# A minibinder for a putative quinol monooxygenase from Celeribacter

Target sequence: MYKFIITIDLQKDTRDMILARAPAAQKATREEPGCIAYDFYTCTDNPDRLVFVETWRDEAAHAEHMEYEHTKSFIAFHEQFHKSLTFETINIASPTD

Starting binder, 63 residues: MEERYEIDGIPVVIRPLDPDNPHNFSIELENVGNLPGIMFEVYLLFRYYRARVEREAREAEAQ

Modelled complex:
């Protein structure tokens, strides 16, 4: 089981444009067979920070996610507003995996 | 130990987050601006680095 935490510091005043597209991105991603969780968070004291928390069944599920057109479209939209990006990975081994 | 990479002229820093868990690391980019395709390039670097660290961890456990 793979968990990713993606922290994005945004250019000023771009958060709400990205959040307007978040429900559609979450719906499409959560319908993918390998998606366990796909959640967006805001920081309570930093309006220019978004945190994506993703949980995937395995690496192959995440690789498939990166190939979907809805994923590519959403990334192409929000990446133009980044100032910085941190991508953190947590590999949670399970006895059945 | 942090490692330094570069994507299209943008400095990238990869940092281990936990000395006892090599699966925990970060990839950080600053001053990214509007660079089409940067997230996909970060994803490719992530896959490269994770595969290497997982292999090295398995080799260290086997000794």
């Amino acid at each position: 089981m793979y968990k990713f935490i993606i922290t994005i510091d945004l250019q000023k005043d771009t958060r709400d444009m990205i959040l307007a597209r978040a429900p559609a991105a979450q719906k499409a991603t959560r319908e993918e067979p390998g998606c366990i969780a796909y959640d967006f968070y805001t920081c309570t004291d930093n309006p220019d920070r978004l945190v994506f928390v993703e949980t995937w069944r395995d690496e192959a599920a995440h690789a498939e996610h990166m190939e979907y057109e809805h994923t590519k479209s959403f990334i192409a939209f929000h990446e133009q507003f980044h100032k910085s990006l941190t991508f953190e990975t947590i590999n949670i081994a399970s006895p059945t995996d | 130990m942090e490692e330094r990479y570069e994507i299209d002229g943008i400095p990238v820093v990869i940092r281990p987050l936990d000395p006892d868990n090599p699966h925990n690391f970060s990839i950080e980019l600053e001053n990214v601006g509007n660079l089409p395709g940067i997230m996909f390039e970060v994803y490719l670097l992530f896959r490269y680095y994770r595969a290497r660290v997982e292999r090295e961890a398995r080799e260290a456990e086997a000794q």

The target site is a β-strand running from Lys83 to Asn91, with helices beside it. The binder's third strand pairs with this strand through backbone hydrogen bonds. The binder's helix lies alongside, with its start held by the target's Glu79 and its side chains reaching the target's Phe4, Glu59, His62, Met66 and Ile75.

All structures and binding effects here are computed, and none has been measured. Each variant is built on and compared with the current lead, which at first is the starting binder.

## 1. Positions 17, 25, 30 and 43

When leucine 17 to methionine, phenylalanine 25 to isoleucine, glutamate 30 to leucine and tyrosine 43 to alanine are introduced, predicted binding declines sharply. In the lead, loop residue Leu17 rests on the target's Glu88, strand residue Phe25 on Thr89, and helix residue Tyr43 on His62 and Met66. Glu30, on the strand, is peripheral. The variant has no reliable pose. Losing both aromatic rings may matter, but the effects cannot be separated.

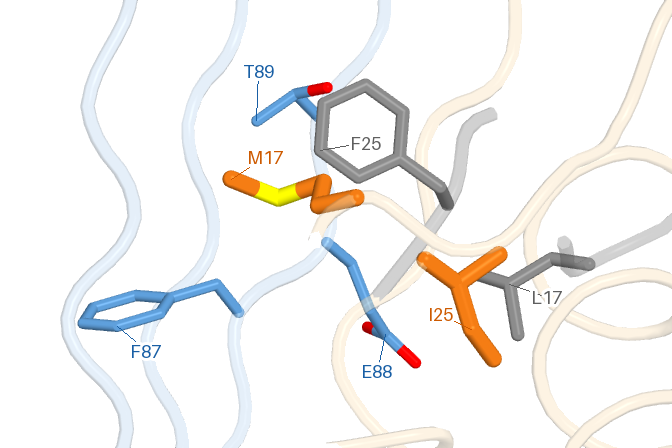
Phenylalanine 25 to isoleucine and leucine 17 to methionine near the target's Phe87, Glu88 and Thr89, with old side chains gray, new ones orange and target residues blue. In every panel, a dashed line is a polar contact in that particular model; only those that persist from model to model count as bonds in the text.

## 2. Position 32

Note on valine 32 to tyrosine: predicted binding goes down. Val32 ends the binder's pairing strand, lying against the target's His82 and Lys83 and bonding to the Lys83 backbone. The variant cannot be placed with confidence. A large ring may not fit where the compact valine sits.

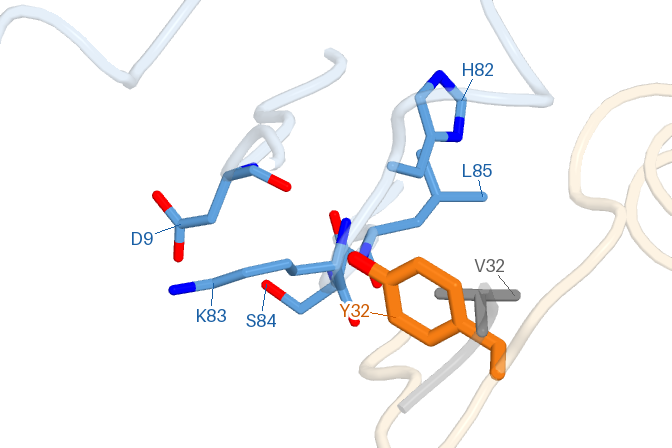
Valine 32 to tyrosine, laid onto the earlier pose, near the target's His82 and Lys83.

## 3. Position 43

For tyrosine 43 to arginine, the predicted outcome is a loss of affinity, with no dependable pose. Tyr43 covers the target's His62 and Met66, and a flexible, charged chain is probably a poor replacement for a flat ring on that largely nonpolar patch.

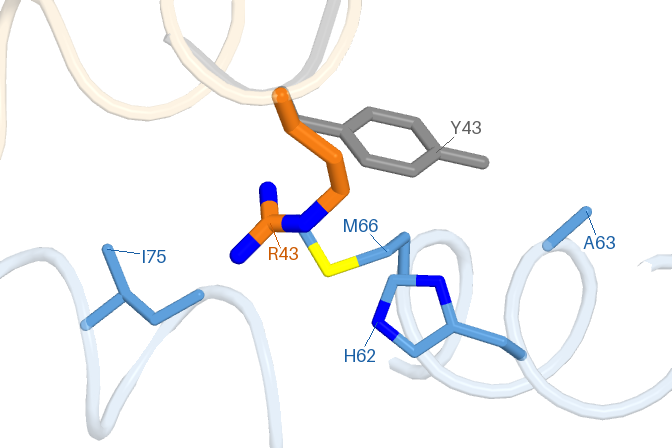
Tyrosine 43 to arginine, laid onto the earlier pose, near the target's His62 and Met66.

## 4. Positions 25, 29 and 56

With phenylalanine 25 to tyrosine, leucine 29 to phenylalanine and glutamate 56 to arginine included, the binder is expected to underperform the lead. Phe25 and Leu29 pair with the target's Thr89 and Leu85, while Glu56, on the helix, makes no lasting contact. The pose becomes uncertain. Added bulk on the strand is a possible cause, though untested alone.

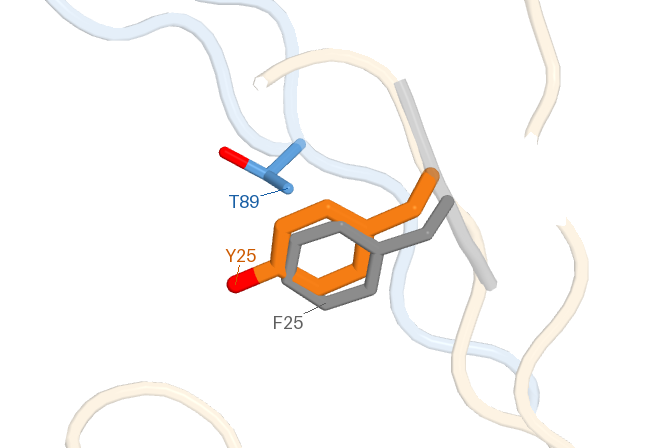
Phenylalanine 25 to tyrosine beside the target's Thr89.

## 5. Positions 23, 28 and 40

In this binder, histidine 23 to tyrosine, glutamate 28 to leucine and phenylalanine 40 to leucine leave predicted binding about the same. Loop residue Tyr23 keeps the histidine's contact with the target's Asn91 and adds a backbone hydrogen bond to Thr89. On the strand, Leu28 only grazes Thr86, which the glutamate leaned on, and on the helix Leu40 loses a faint contact with Met66. Gains and losses may cancel, and the lead is unchanged.

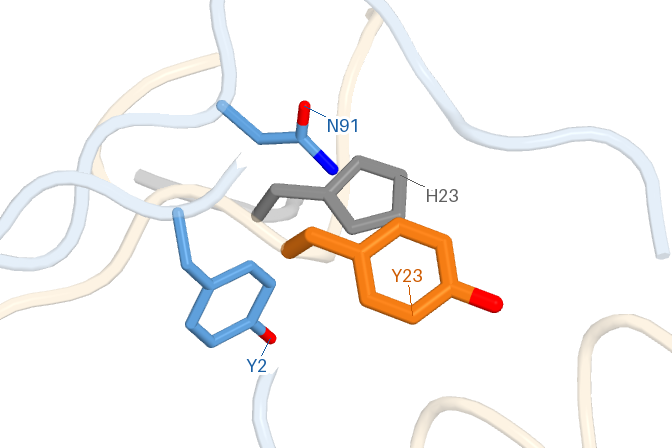
Histidine 23 to tyrosine near the target's Tyr2 and Asn91.

## 6. Positions 25, 31, 36 and 54

When phenylalanine 25 to alanine, asparagine 31 to serine, proline 36 to glutamine and glutamate 54 to alanine are introduced, modelled binding declines. In the lead, Phe25 and Asn31 pair with the target's Thr89 and Lys83, loop residue Pro36 brushes Glu79, and the binder's Glu54 has no steady partner. No clear pose emerges. Removing the ring from Thr89 is one candidate explanation among several.

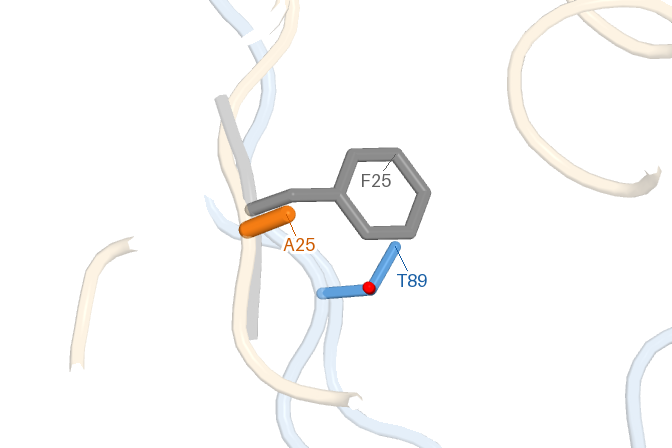
Phenylalanine 25 to alanine beside the target's Thr89.

## 7. Positions 17, 40 and 47

Note on leucine 17 to threonine, phenylalanine 40 to alanine and arginine 47 to lysine: predicted binding goes down steeply. Leu17 rests on the target's Glu88, while helix residues Phe40 and Arg47 only skim Met66 and Glu59. The variant has no trustworthy pose. Such modest contacts hardly explain the drop, so the binder's own packing may suffer.

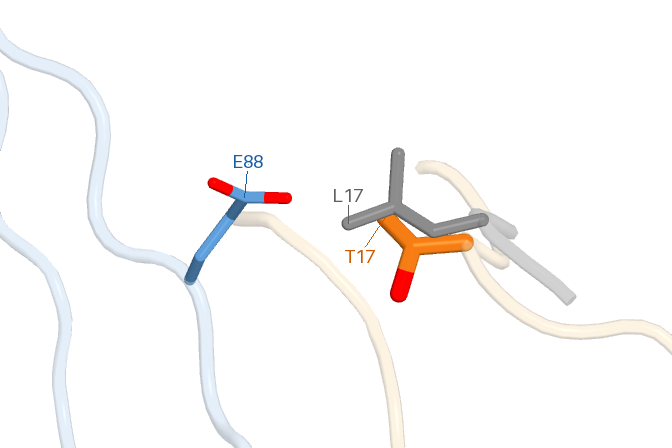
Leucine 17 to threonine beside the target's Glu88.

## 8. Position 28

For glutamate 28 to serine, the predicted outcome is essentially no change in affinity. The short hydroxyl side chain hydrogen-bonds to the target's Thr86 where the glutamate simply lay against it. Elsewhere, the binder's Met39 gains contact with His78 and its Ile38 loses packing on Glu79. The serine is not kept.

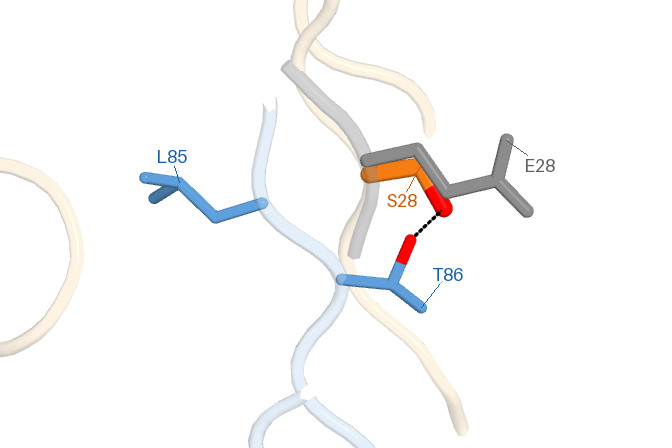
Glutamate 28 to serine near the target's Leu85 and Thr86.

## 9. Positions 17, 25, 38 and 43

With leucine 17 to phenylalanine, phenylalanine 25 to histidine, isoleucine 38 to glutamine and tyrosine 43 to glutamine included, the binder is predicted to fall behind the lead. The original residues all meet the target, including Ile38 against Glu79 at the start of the binder's helix. The variant's placement is unreliable. Making positions 25, 38 and 43 more polar plausibly weakens their packing.

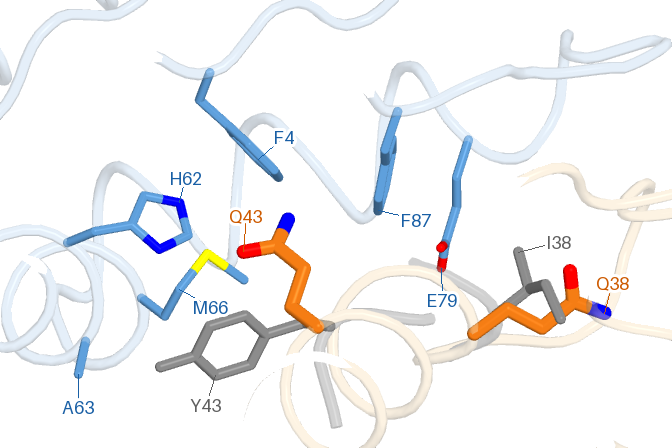
Tyrosine 43 to glutamine and isoleucine 38 to glutamine near the target's His62, Met66 and Glu79.

## 10. Position 37

In this binder, glycine 37 to leucine reduces predicted binding. The residue sits just before the helix and keeps its backbone hydrogen bond to the target's Glu79, so the contacts do not explain the loss. The turn may need backbone angles that glycine adopts most easily.

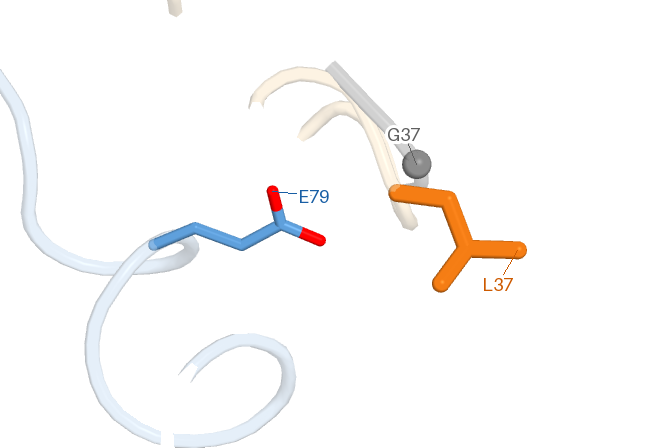
Glycine 37 to leucine beside the target's Glu79.

## 11. Position 28

When glutamate 28 to arginine is introduced, predicted binding improves, and this variant becomes the lead. Arg28 hydrogen-bonds to the target's Thr86. Serine makes such a bond without benefit, and both serine and leucine remove the negative charge, so neither feature seems sufficient. Arginine's reach or positive charge may suit a strand that carries the acidic Glu88.

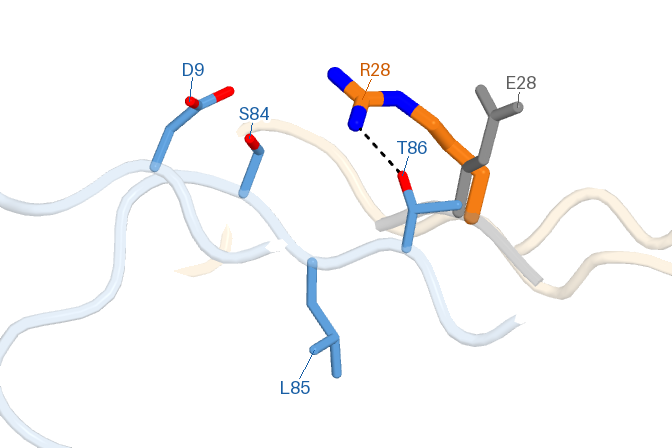
Glutamate 28 to arginine near the target's Asp9, Ser84 and Thr86.

## 12. Positions 30, 35, 40 and 46

Note on glutamate 30 to threonine, leucine 35 to lysine, phenylalanine 40 to asparagine and phenylalanine 46 to alanine: predicted binding goes up, and all four carry forward. Thr30 and loop residue Lys35 remain marginal to the interface, while Asn40 settles against the target's Met66. On the helix, Ala46 keeps contact with Phe87 but gives up Phe4 and Thr89.

The binder's Phe25, Met39 and Tyr43 now reach Phe87, Ile6 and Phe4 respectively, although its Leu17 leaves Glu88. Smaller helix side chains may let their neighbours seat more closely, but no single substitution can be credited.

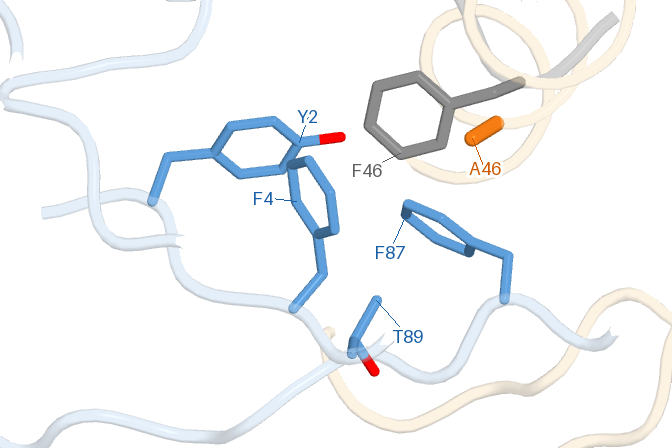
Phenylalanine 46 to alanine near the target's Phe4, Phe87 and Thr89.

## 13. Position 39

For methionine 39 to tyrosine, the predicted outcome is a large loss of affinity. Met39, early in the helix, fills a pocket lined by the target's Ile6, Ile75, His78 and His82. Tyrosine occupies it too and reaches Phe87, but loses the backbone hydrogen bond to Glu79. The binder's Phe25 and Ile27 come off Phe87, and its Asn40 off Met66. In this pose, the rigid ring seems to displace neighbouring contacts.

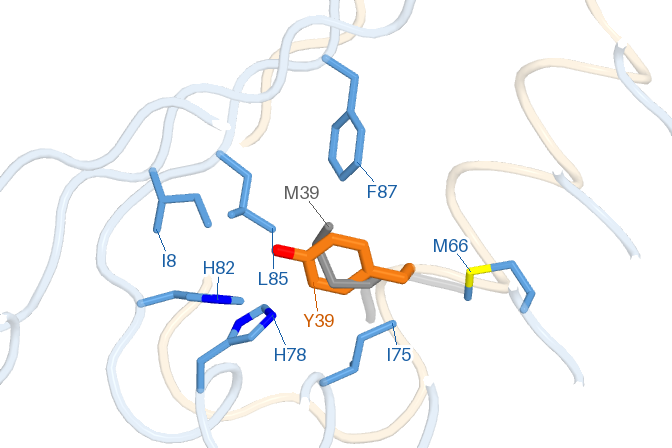
Methionine 39 to tyrosine among the target's Ile75, His78, His82 and Phe87.

## 14. Position 31

With asparagine 31 to tyrosine included, the binder is expected to bind less well than the lead. Backbone pairing with the target's Lys83 persists, and the ring adds no contact. At the strand's other end, the binder's Asn24 picks up Ile90 and Asn91, but His23 and Phe25 lose backbone bonds to Thr89, suggesting that the pairing frays.

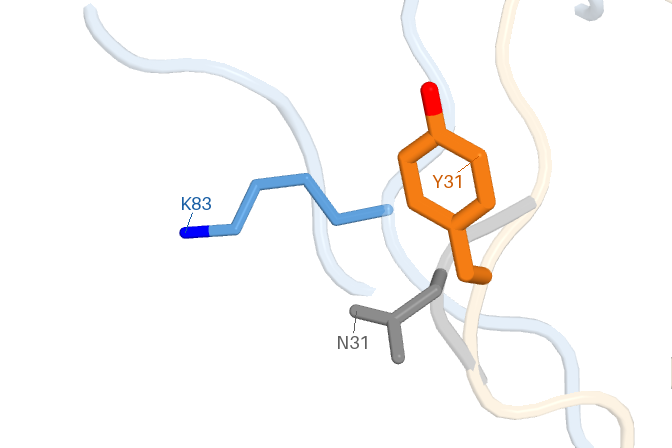
Asparagine 31 to tyrosine beside the target's Lys83.

## 15. Positions 31, 39 and 52

In this binder, asparagine 31 to tyrosine, methionine 39 to tyrosine and arginine 52 to lysine greatly reduce predicted binding. Tyr31 still pairs with the target's Lys83 and also engages His82. Tyr39 keeps the Glu79 bond and lies against Met66, Ile75, His78 and Leu85. Helix position 52 stays clear of the target. The binder's Phe25 and Ile27 again lose Phe87, so the rings appear to fit locally at the strand's expense.

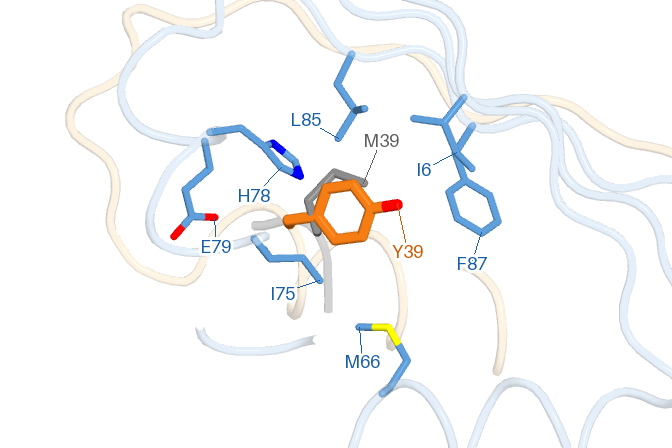
Methionine 39 to tyrosine among the target's Met66, Ile75, His78, Glu79 and Leu85.

## 16. Positions 11, 31 and 39

When proline 11 to threonine, asparagine 31 to tyrosine and methionine 39 to tyrosine are introduced, predicted binding improves, and all three enter the lead. The pose shifts, with the binder's strand sliding two residues along the target's. Tyr31 pairs with Leu85 instead of Lys83, His23 bonds to Asn91, and Asn24 reaches Ile92 and Ala93. Tyr39 contacts Ile6, Met66, Ile75, His78 and Leu85 while keeping the Glu79 bond.

This new alignment probably accommodates tyrosines that are unfavourable in the old one. Thr11, on the binder's second strand, has no steady target contact. Replacing proline may free the sheet to adjust, but this variant also lacks the previous one's Lys52, so the cause is not isolated.

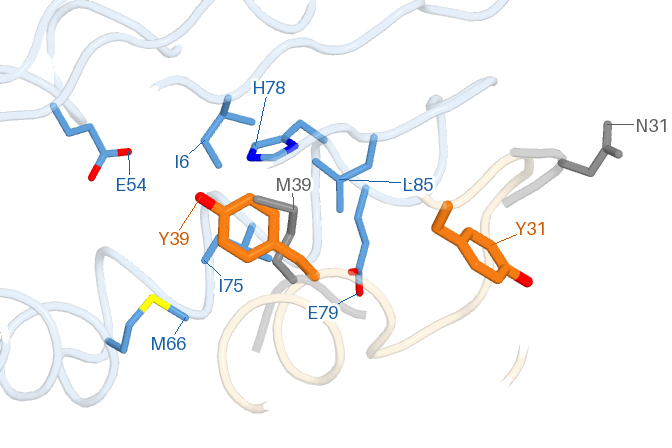
Methionine 39 to tyrosine and asparagine 31 to tyrosine near the target's Ile6, Met66, Ile75, His78 and Leu85.

## 17. Positions 29, 30, 34 and 54

Note on leucine 29 to glutamine, threonine 30 to methionine, asparagine 34 to histidine and glutamate 54 to histidine: predicted binding goes down. Gln29 still pairs with the target's Phe87, but Met30 cannot make threonine's hydrogen bond to Thr86. Loop residue His34 trades a bond to the His82 backbone for bonds to Gln11 and Gln80, and His54 bonds to Tyr2 rather than Asn91. The binder's Ser26 and Arg28 lose Ile90 and Glu88, so a looser strand may outweigh the new contacts.

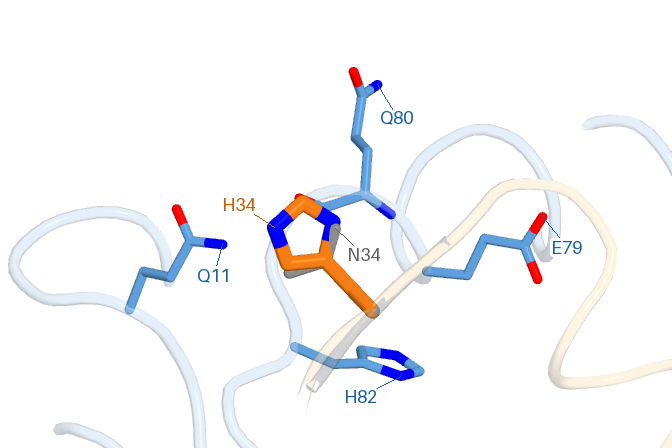
Asparagine 34 to histidine near the target's Gln11, Gln80 and His82.

## 18. Positions 30, 36 and 38

For threonine 30 to alanine, proline 36 to phenylalanine and isoleucine 38 to leucine, the predicted outcome is a large loss of affinity. Phe36 only grazes the target, and Leu38 keeps the backbone bond to Glu79. Ala30 loses the Thr86 hydrogen bond and ends up by Lys83 and Ser84, while the binder's Asn24 retreats from Ile92 to Ile90. The strand appears to slip back toward its old alignment, perhaps for want of threonine's hydroxyl, though the other substitutions may contribute.

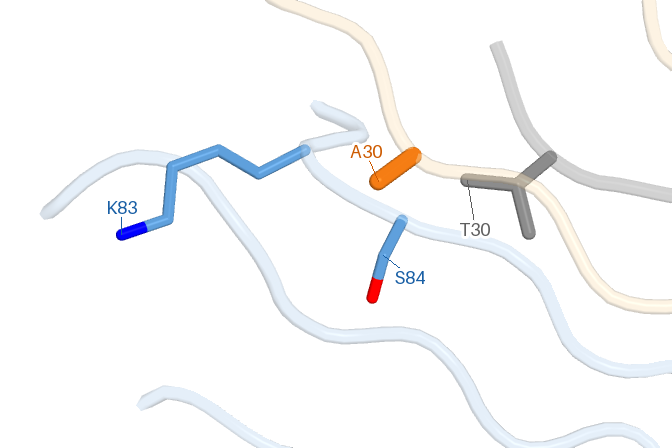
Threonine 30 to alanine, with the old binder laid onto the new pose, near the target's Lys83 and Ser84.

## The best design

Variant 16 is the best overall, with a confidently modelled interface and far better predicted binding than the start. It carries Thr11, Arg28, Thr30, Tyr31, Lys35, Tyr39, Asn40 and Ala46.

Final sequence: MEERYEIDGITVVIRPLDPDNPHNFSIRLTYVGNKPGIYNEVYLLARYYRARVEREAREAEAQ

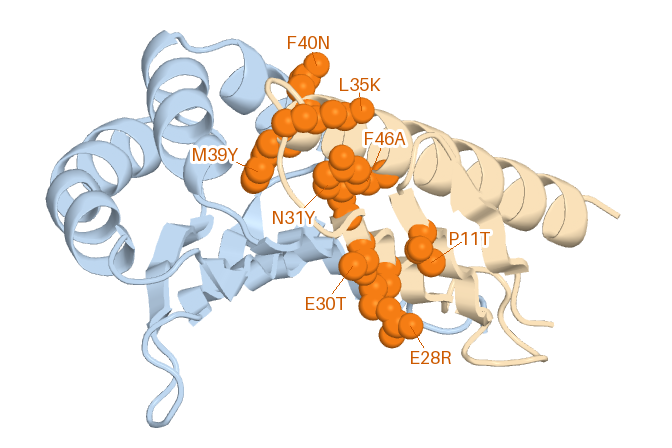
The final complex, with the target pale blue, the binder pale orange and side chains that differ from the start as orange spheres.

## What the target wants

The predictions favor a strand whose positions 25, 27, 29 and 31 pair with the target's Asn91, Thr89, Phe87 and Leu85. Between them, they favor a long basic side chain at 28, over Thr86 and Glu88, and a small hydrogen-bonding one at 30, facing Thr86.

On the helix, they favor backbone bonds from positions 37 to 39 to Glu79, with glycine at 37. Position 39 needs a large, mostly nonpolar side chain against Ile6, Ile75 and His78, and tyrosine suits it only in the shifted alignment. The best design also keeps an aromatic ring at 43 on His62 and Met66, a small residue at 46 over Phe87, and Arg50 in a salt bridge with Glu59.

The predictions argue against a bulky ring at 32, arginine at 43 and leucine at 37. Replacing Phe25 or Thr30 also looks risky, though the evidence comes only from combined substitutions. Above all, they disfavor local gains that cost the strand its pairing.